# Minibinder mutations at the interface with a hydrogenase maturation protease

An aspartate, set in a loop immediately before a hydrophobic stretch of helix, marked the binding site on the target, a hydrogenase maturation protease from Actinomycetota. A helical minibinder of 93 residues was modelled against this surface. Nothing was measured experimentally; all structures and binding effects were computed predictions.

Target sequence: MANALIICIGNVARGDDGVAHAVGSRLSATTMDGVVVLSAVDLDVAMAFDVAHADLFVVVDAQRRTEPPVVIEPIPIGSSGRATGHGMDAPTLLALASSLYDRAPSRALIVSVAAPVMGHGVGLSPVAEAACEEATSVVIDVIAAEPHA

Starting binder sequence: DEKKELLEELFEISIKKLEKEGNELKEEAFSSNFTKSDLEIYLKEFEQTYERLVRFIDYFPKFSSKSKDLFDIFKKFEKIIANLKEEIENKKD

A model of the two together, with the target as the first chain:
Amino acid sequence: MANALIICIGNVARGDDGVAHAVGSRLSATTMDGVVVLSAVDLDVAMAFDVAHADLFVVVDAQRRTEPPVVIEPIPIGSSGRATGHGMDAPTLLALASSLYDRAPSRALIVSVAAPVMGHGVGLSPVAEAACEEATSVVIDVIAAEPHA
Amino acid sequence: DEKKELLEELFEISIKKLEKEGNELKEEAFSSNFTKSDLEIYLKEFEQTYERLVRFIDYFPKFSSKSKDLFDIFKKFEKIIANLKEEIENKKD
């Protein structure tokens, strides 16, 4: 069985910046063996254990844009993760996980989701709602494409 | 060695971010910008991040040897959580 870790990041109280959490909620409502979904404001160092022990690692993140609705990219090879004022990013977390535990997922992806309206309050714009639906389908397809899925 | 130094640096960054978020939550609890429901979501995520960082320390007991600074930080987070629960409970719907 493939173990998949899906980390959905963003601030749900800043409008469309909550779109990744909405994706996470939809994934959690879908029963999928071996899939763990985490939701948080940002990545943190304590996720390294979970990342190291996943076969598939996916970060779902909002991007301020109207189009395209969804972009999938591999997580770039990160450097040492020296602080730049923004803290942990996905390449740094992946590198840290490998360094601490001598394990790495076989696939590591960023799924970015269109999130044009980032203001006060909980709620998604129509663009972000549509992008959420598409992103949910994309992540499900990625999970299903793993060996042992 | 170098792995330990990197880990400590990244942990300190995570703690500083959580302190900033906690202070922002304290300010937002008194504002009209967010509903009770909004603040409950924020508090839940803050608690989950705090608990994840606490468990991380348990895996790496080296950090416990710096116990005064960590103890003071965790006491601050526990106080922030308790105060926010009280303020949110009292907030008008």

Binder helices 1 and 2, with the loops following them, formed the starting interface. All mutations were in the binder, and each design was built from and compared with the reference, the best design up to that point.

## The patch around target D44 and V45

Design 1 combined E9S, T49D and F56Y, and its predicted affinity was compromised. Binder F56 had rested on target V45 and A46, whereas E9 and T49 had only grazed target A83 and D44, respectively. The variant could not be placed reliably. A hydroxyl on a nonpolar patch or a carboxylate near target D44 may have been unfavorable, but these possibilities were not separated.

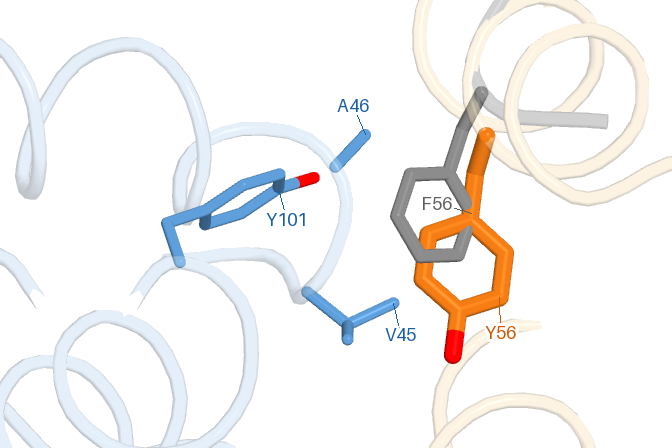
F56Y is shown with target V45, A46 and Y101, with the old side chain in gray, the new one in orange and target residues in blue. The close-ups each come from a single predicted structure, whose polar contacts are dashed; the text goes by what most predictions agree on, which may be fewer bonds.

With F11L in place in design 2, predicted binding was about the same as for the reference. The helix 1 phenylalanine had packed against target V45, which leucine scarcely reached. Elsewhere, binder F34 gained contact with target V122, and binder R52 with target L38. An aromatic ring appeared dispensable at position 11, but the mutation was not retained.

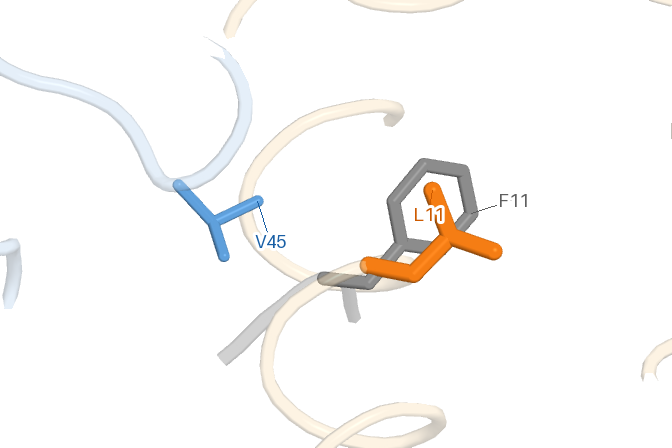
F11L is shown beside target V45.

Design 3, the F34L, R52H and F56I variant, was predicted to bind less strongly. Binder F34, in the loop after helix 1, had touched target A13. On helix 2, R52 had formed a salt bridge with target D44 and lain against A46 and M47, while F56 covered target V45 and A46. No dependable pose emerged. Histidine, shorter and mostly neutral, would be a poor substitute in that salt bridge, although either lost phenylalanine could also have mattered.

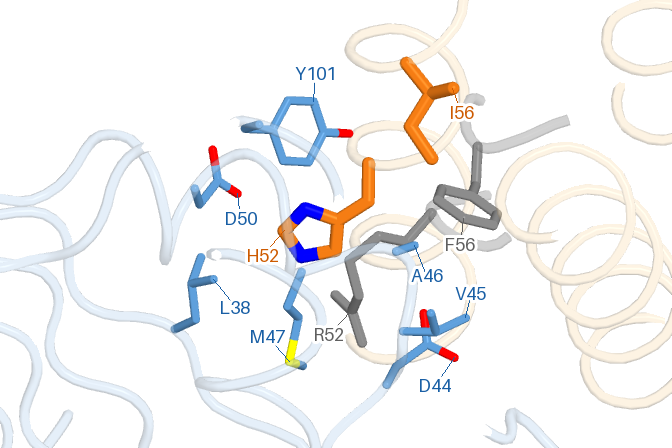
R52H and F56I are shown with target residues including D44, V45, A46 and M47.

In terms of predicted binding, L10V and R52Y made design 4 inferior to the reference. Binder L10 had reached from helix 1 into a hydrophobic cluster of target V45, M88 and L96. Valine has less reach, and tyrosine lacks the positive charge that paired with target D44. Either loss might have contributed, as the model gave no trustworthy placement. The starting binder remained the reference.

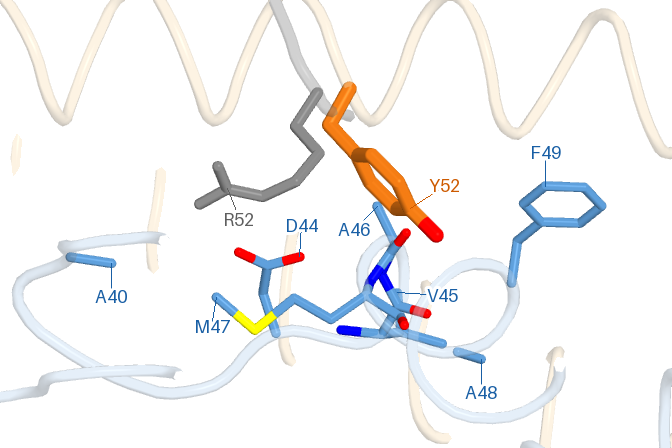
R52Y is shown near target D44, A46 and M47, with the variant laid onto the earlier design's pose.

## Helix 1, the connecting loop and the target strand

For E9K with E45V, design 5, computed binding was essentially unaltered. Binder K9 made no persistent contact. On helix 2, E45 had hydrogen-bonded to and packed against target H21, whereas valine lay on target strand residues S39 and A40. Binder K3 lost its hydrogen bond to the target S99 backbone, and binder Y42 its contact with target A13. Gains and losses may have cancelled, and neither mutation was kept.

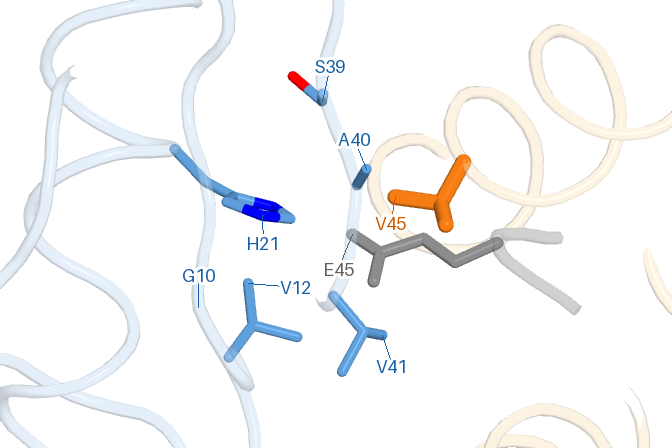
E45V is shown among target residues including H21, S39 and A40.

Design 6 carried F34H, and its predicted affinity was also about unchanged. Phenylalanine had packed on target A13, but the more polar histidine found no lasting partner. Binder K3, L6 and Y42 gained contacts with target S99, R82 and V12, respectively. The loop contact therefore seemed minor or replaceable, and the reference stood.

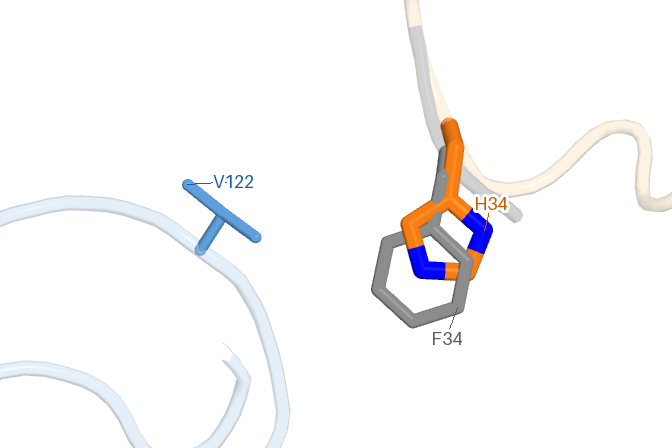
F34H is shown near target V122, with the old binder laid onto the new pose.

With F11Q in place in design 7, predicted binding was weaker than for the reference. The phenylalanine had contacted target V45; with glutamine, the binder's position was uncertain. Since leucine had been tolerated while hardly touching V45, nonpolar character probably mattered more than that particular contact, perhaps partly for the binder's own packing.

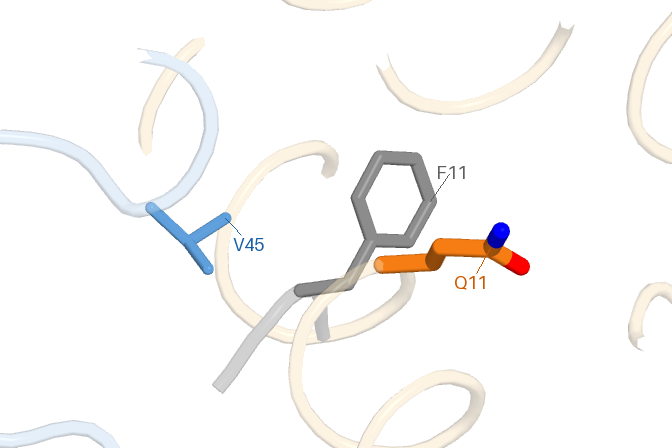
F11Q is shown beside target V45.

Design 8, the E21Q and N90K variant, was predicted to bind more strongly. Binder Q21 packed on target V41 just as glutamate had, and position 90, on helix 4, made no consistent contact before or after. Along helix 1, L6 gained contact with target A83, I13 with target G87, and S14 hydrogen-bonded to the target V45 backbone. Both mutations made the binder less negative, which might suit an acidic site, but their own contacts did not explain the gain. Both were carried into the new reference.

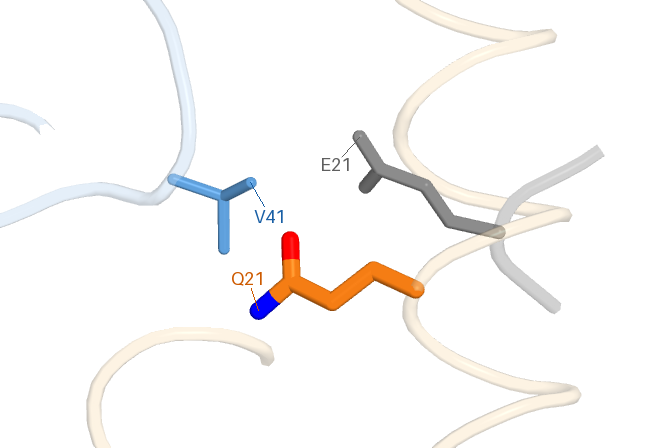
E21Q is shown against target V41.

E28D, S32V and E45V together made design 9 far superior to the reference in predicted binding. At helix 1 position 28, a salt bridge with target R14 gave way to packing on target A13. Loop residue S32 had lacked a regular partner, whereas valine packed on target H120 and V122. Binder V45 again exchanged a hydrogen bond to target H21 for a seat on S39 and A40.

Binder S31 also hydrogen-bonded to target H120, binder I41 met target H21, and binder K44 hydrogen-bonded to the target V37 backbone, while binder I13 left target G87. The added nonpolar packing plausibly helped, but no mutation was isolated, and E45V had brought no net gain alongside E9K. All three entered the reference.

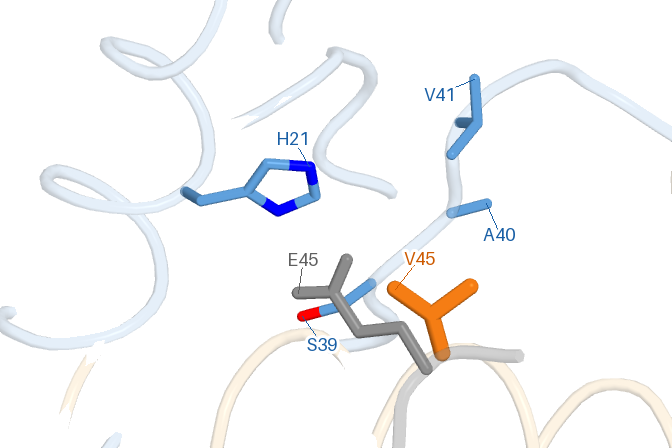
E45V is shown with target H21, S39, A40 and V41.

## The C-terminal half of helix 2

For Q48N with R52N, design 10, computed binding was much weaker. Binder Q48 had hydrogen-bonded to the backbone of target V37 and S39 and packed on L38, while binder R52 had paired with target D44. No credible pose was obtained. Asparagine may have been too short at position 48, and it offered neither the reach nor the charge of arginine at position 52. Both mutations were discarded.

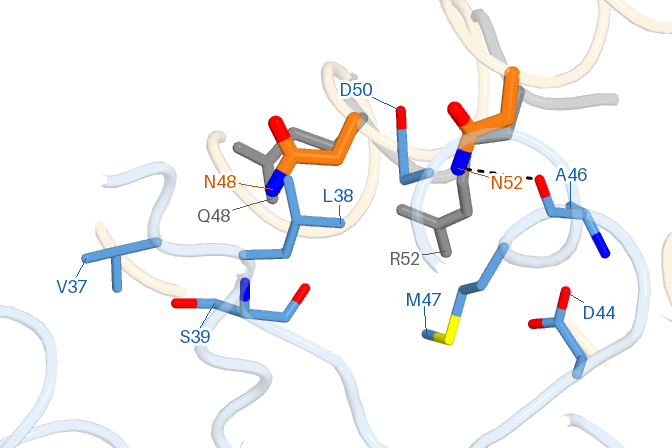
Q48N and R52N are shown with target residues including V37, L38, S39 and D44.

Design 11 carried Y59Q alone, and its predicted affinity was improved. Tyrosine, late in helix 2, had only brushed target Y101. Glutamine packed on target F49 and Y101 and hydrogen-bonded to the latter, suggesting that a slim, flexible amide fitted these rings better than another ring did. Binder L10 shifted from target V45 to T92, and binder S14 gained packing on target V45. This design became the reference.

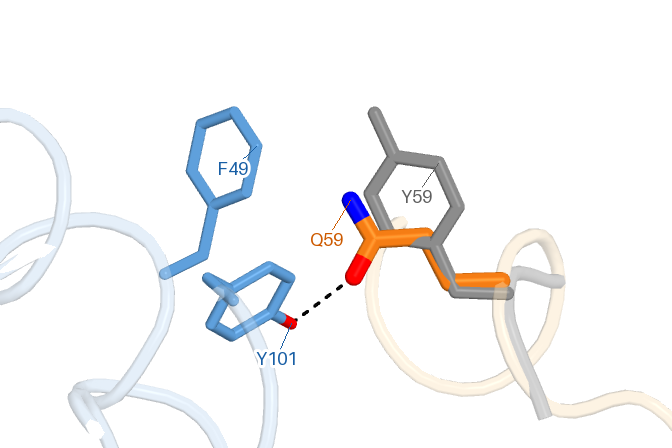
Y59Q is shown with target F49 and Y101.

## Contacts at and beside target D44

With S14Q and Y50E in place in design 12, predicted binding was far weaker than for the reference. Binder S14, on helix 1, had nestled against target D44 and V45 and hydrogen-bonded to the V45 backbone; glutamine kept only the D44 contact. Binder L10 moved back from target T92 to V45, and binder D28 and D38 lost target A13 and V12, respectively. The missing hydrogen bond may have contributed. Position 50 had no stable target contact in either form, but an indirect effect of Y50E remained possible.

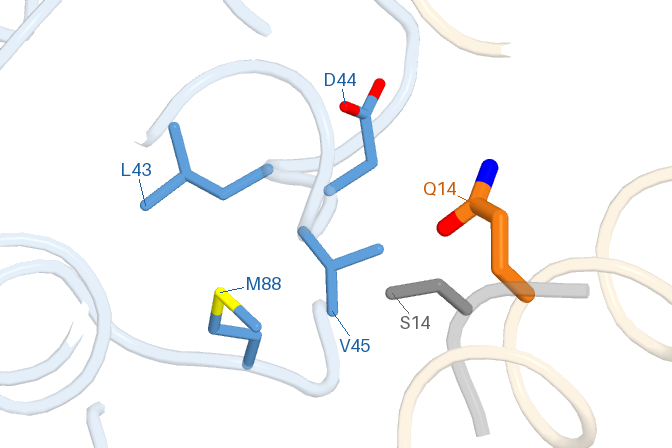
S14Q is shown with target L43, D44, V45 and M88.

Design 13, the I13F, S14Q and Y42I variant, was predicted to bind about as strongly as the reference. Here binder Q14 preserved the hydrogen bond to the target V45 backbone, and F13 lay on target G87 as isoleucine had. Binder I42 kept tyrosine's packing on target V12 but not its hydrogen bond to N11. Binder L7 and L10 gained target V45, possibly offsetting lost contacts with target T92, A13 and V37. Glutamine could thus be accommodated at position 14 in some settings, but none of these mutations was kept.

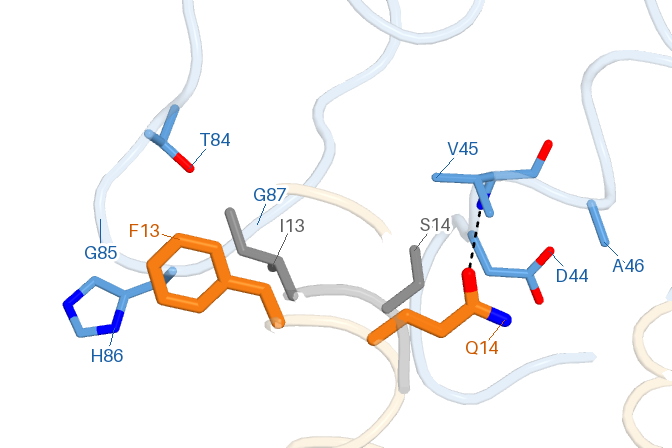
S14Q and I13F are shown with target residues including D44, V45 and G87.

In terms of predicted binding, R52E made design 14 far inferior to the reference. Arginine had bridged to target D44 while packing on A46 and M47; with glutamate, no reliable complex was modelled. The reversal presumably replaced attraction with repulsion. This single mutation isolated position 52 and agreed with the histidine, tyrosine and asparagine designs, all of which lacked a long cationic side chain there.

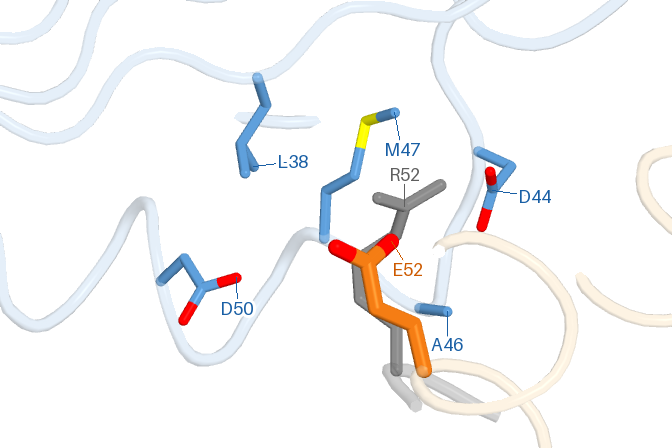
R52E is shown with target L38, D44, A46, M47 and D50.

For S14Q, S31K and D69I, design 15, computed binding was much weaker. Binder Q14 touched target D44 without the hydrogen bond to V45. Binder K31 packed on target H120 but lost serine's hydrogen bond to it, and position 69, on helix 4, had no sustained target contact either way. Binder L10 and K44 lost target T92 and V37, respectively. Across the S14Q designs, predicted binding held only where the V45 hydrogen bond survived, although the accompanying mutations left causation open.

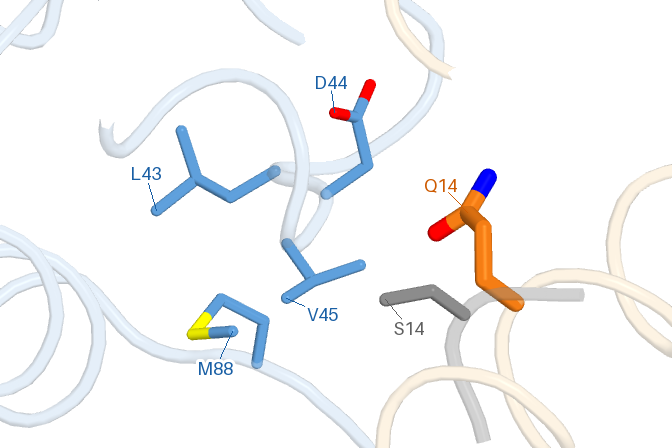
S14Q is shown beside target L43, D44, V45 and M88.

## The interface as a whole

Design 11 was the best overall, carrying E21Q, E28D, S32V, E45V, Y59Q and N90K. Its interface was modelled with confidence, and its predicted binding was far stronger than that of the starting binder.

Final binder sequence: DEKKELLEELFEISIKKLEKQGNELKEDAFSVNFTKSDLEIYLKVFEQTYERLVRFIDQFPKFSSKSKDLFDIFKKFEKIIANLKEEIEKKKD

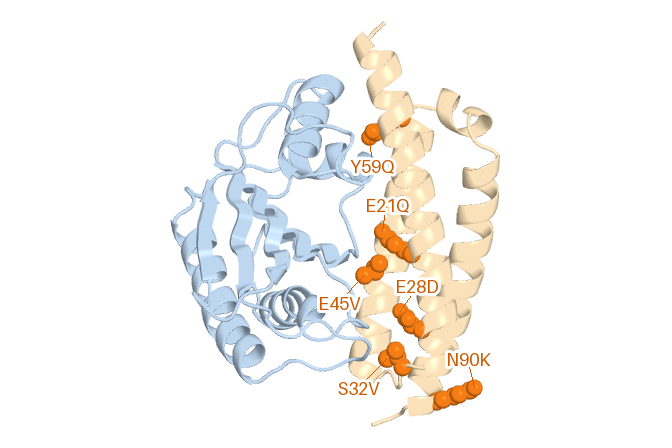
The whole final complex is shown with the target in pale blue, the binder in pale orange and side chains differing from the start as orange spheres.

The predictions most clearly favored arginine at binder position 52, facing target D44, and glutamine over tyrosine at 59, beside target F49 and Y101. Position 11 called for a nonpolar residue, aromatic or aliphatic. Supported only by combined mutations were L10 and F56 on the hydrophobic patch, Q48 reaching the target strand, S14 bonding to the target V45 backbone, and the grouping of D28, V32 and V45 on the binder. Position 34 tolerated histidine.

The predictions argued against an acidic residue at binder position 52 or glutamine at 11 and, less directly, against neutral replacements at 52 or shorter side chains at 10 and 48. Overall, they favored nonpolar cover for the target's hydrophobic patch, hydrogen bonds to its exposed backbone and a long, positively charged side chain reaching its D44.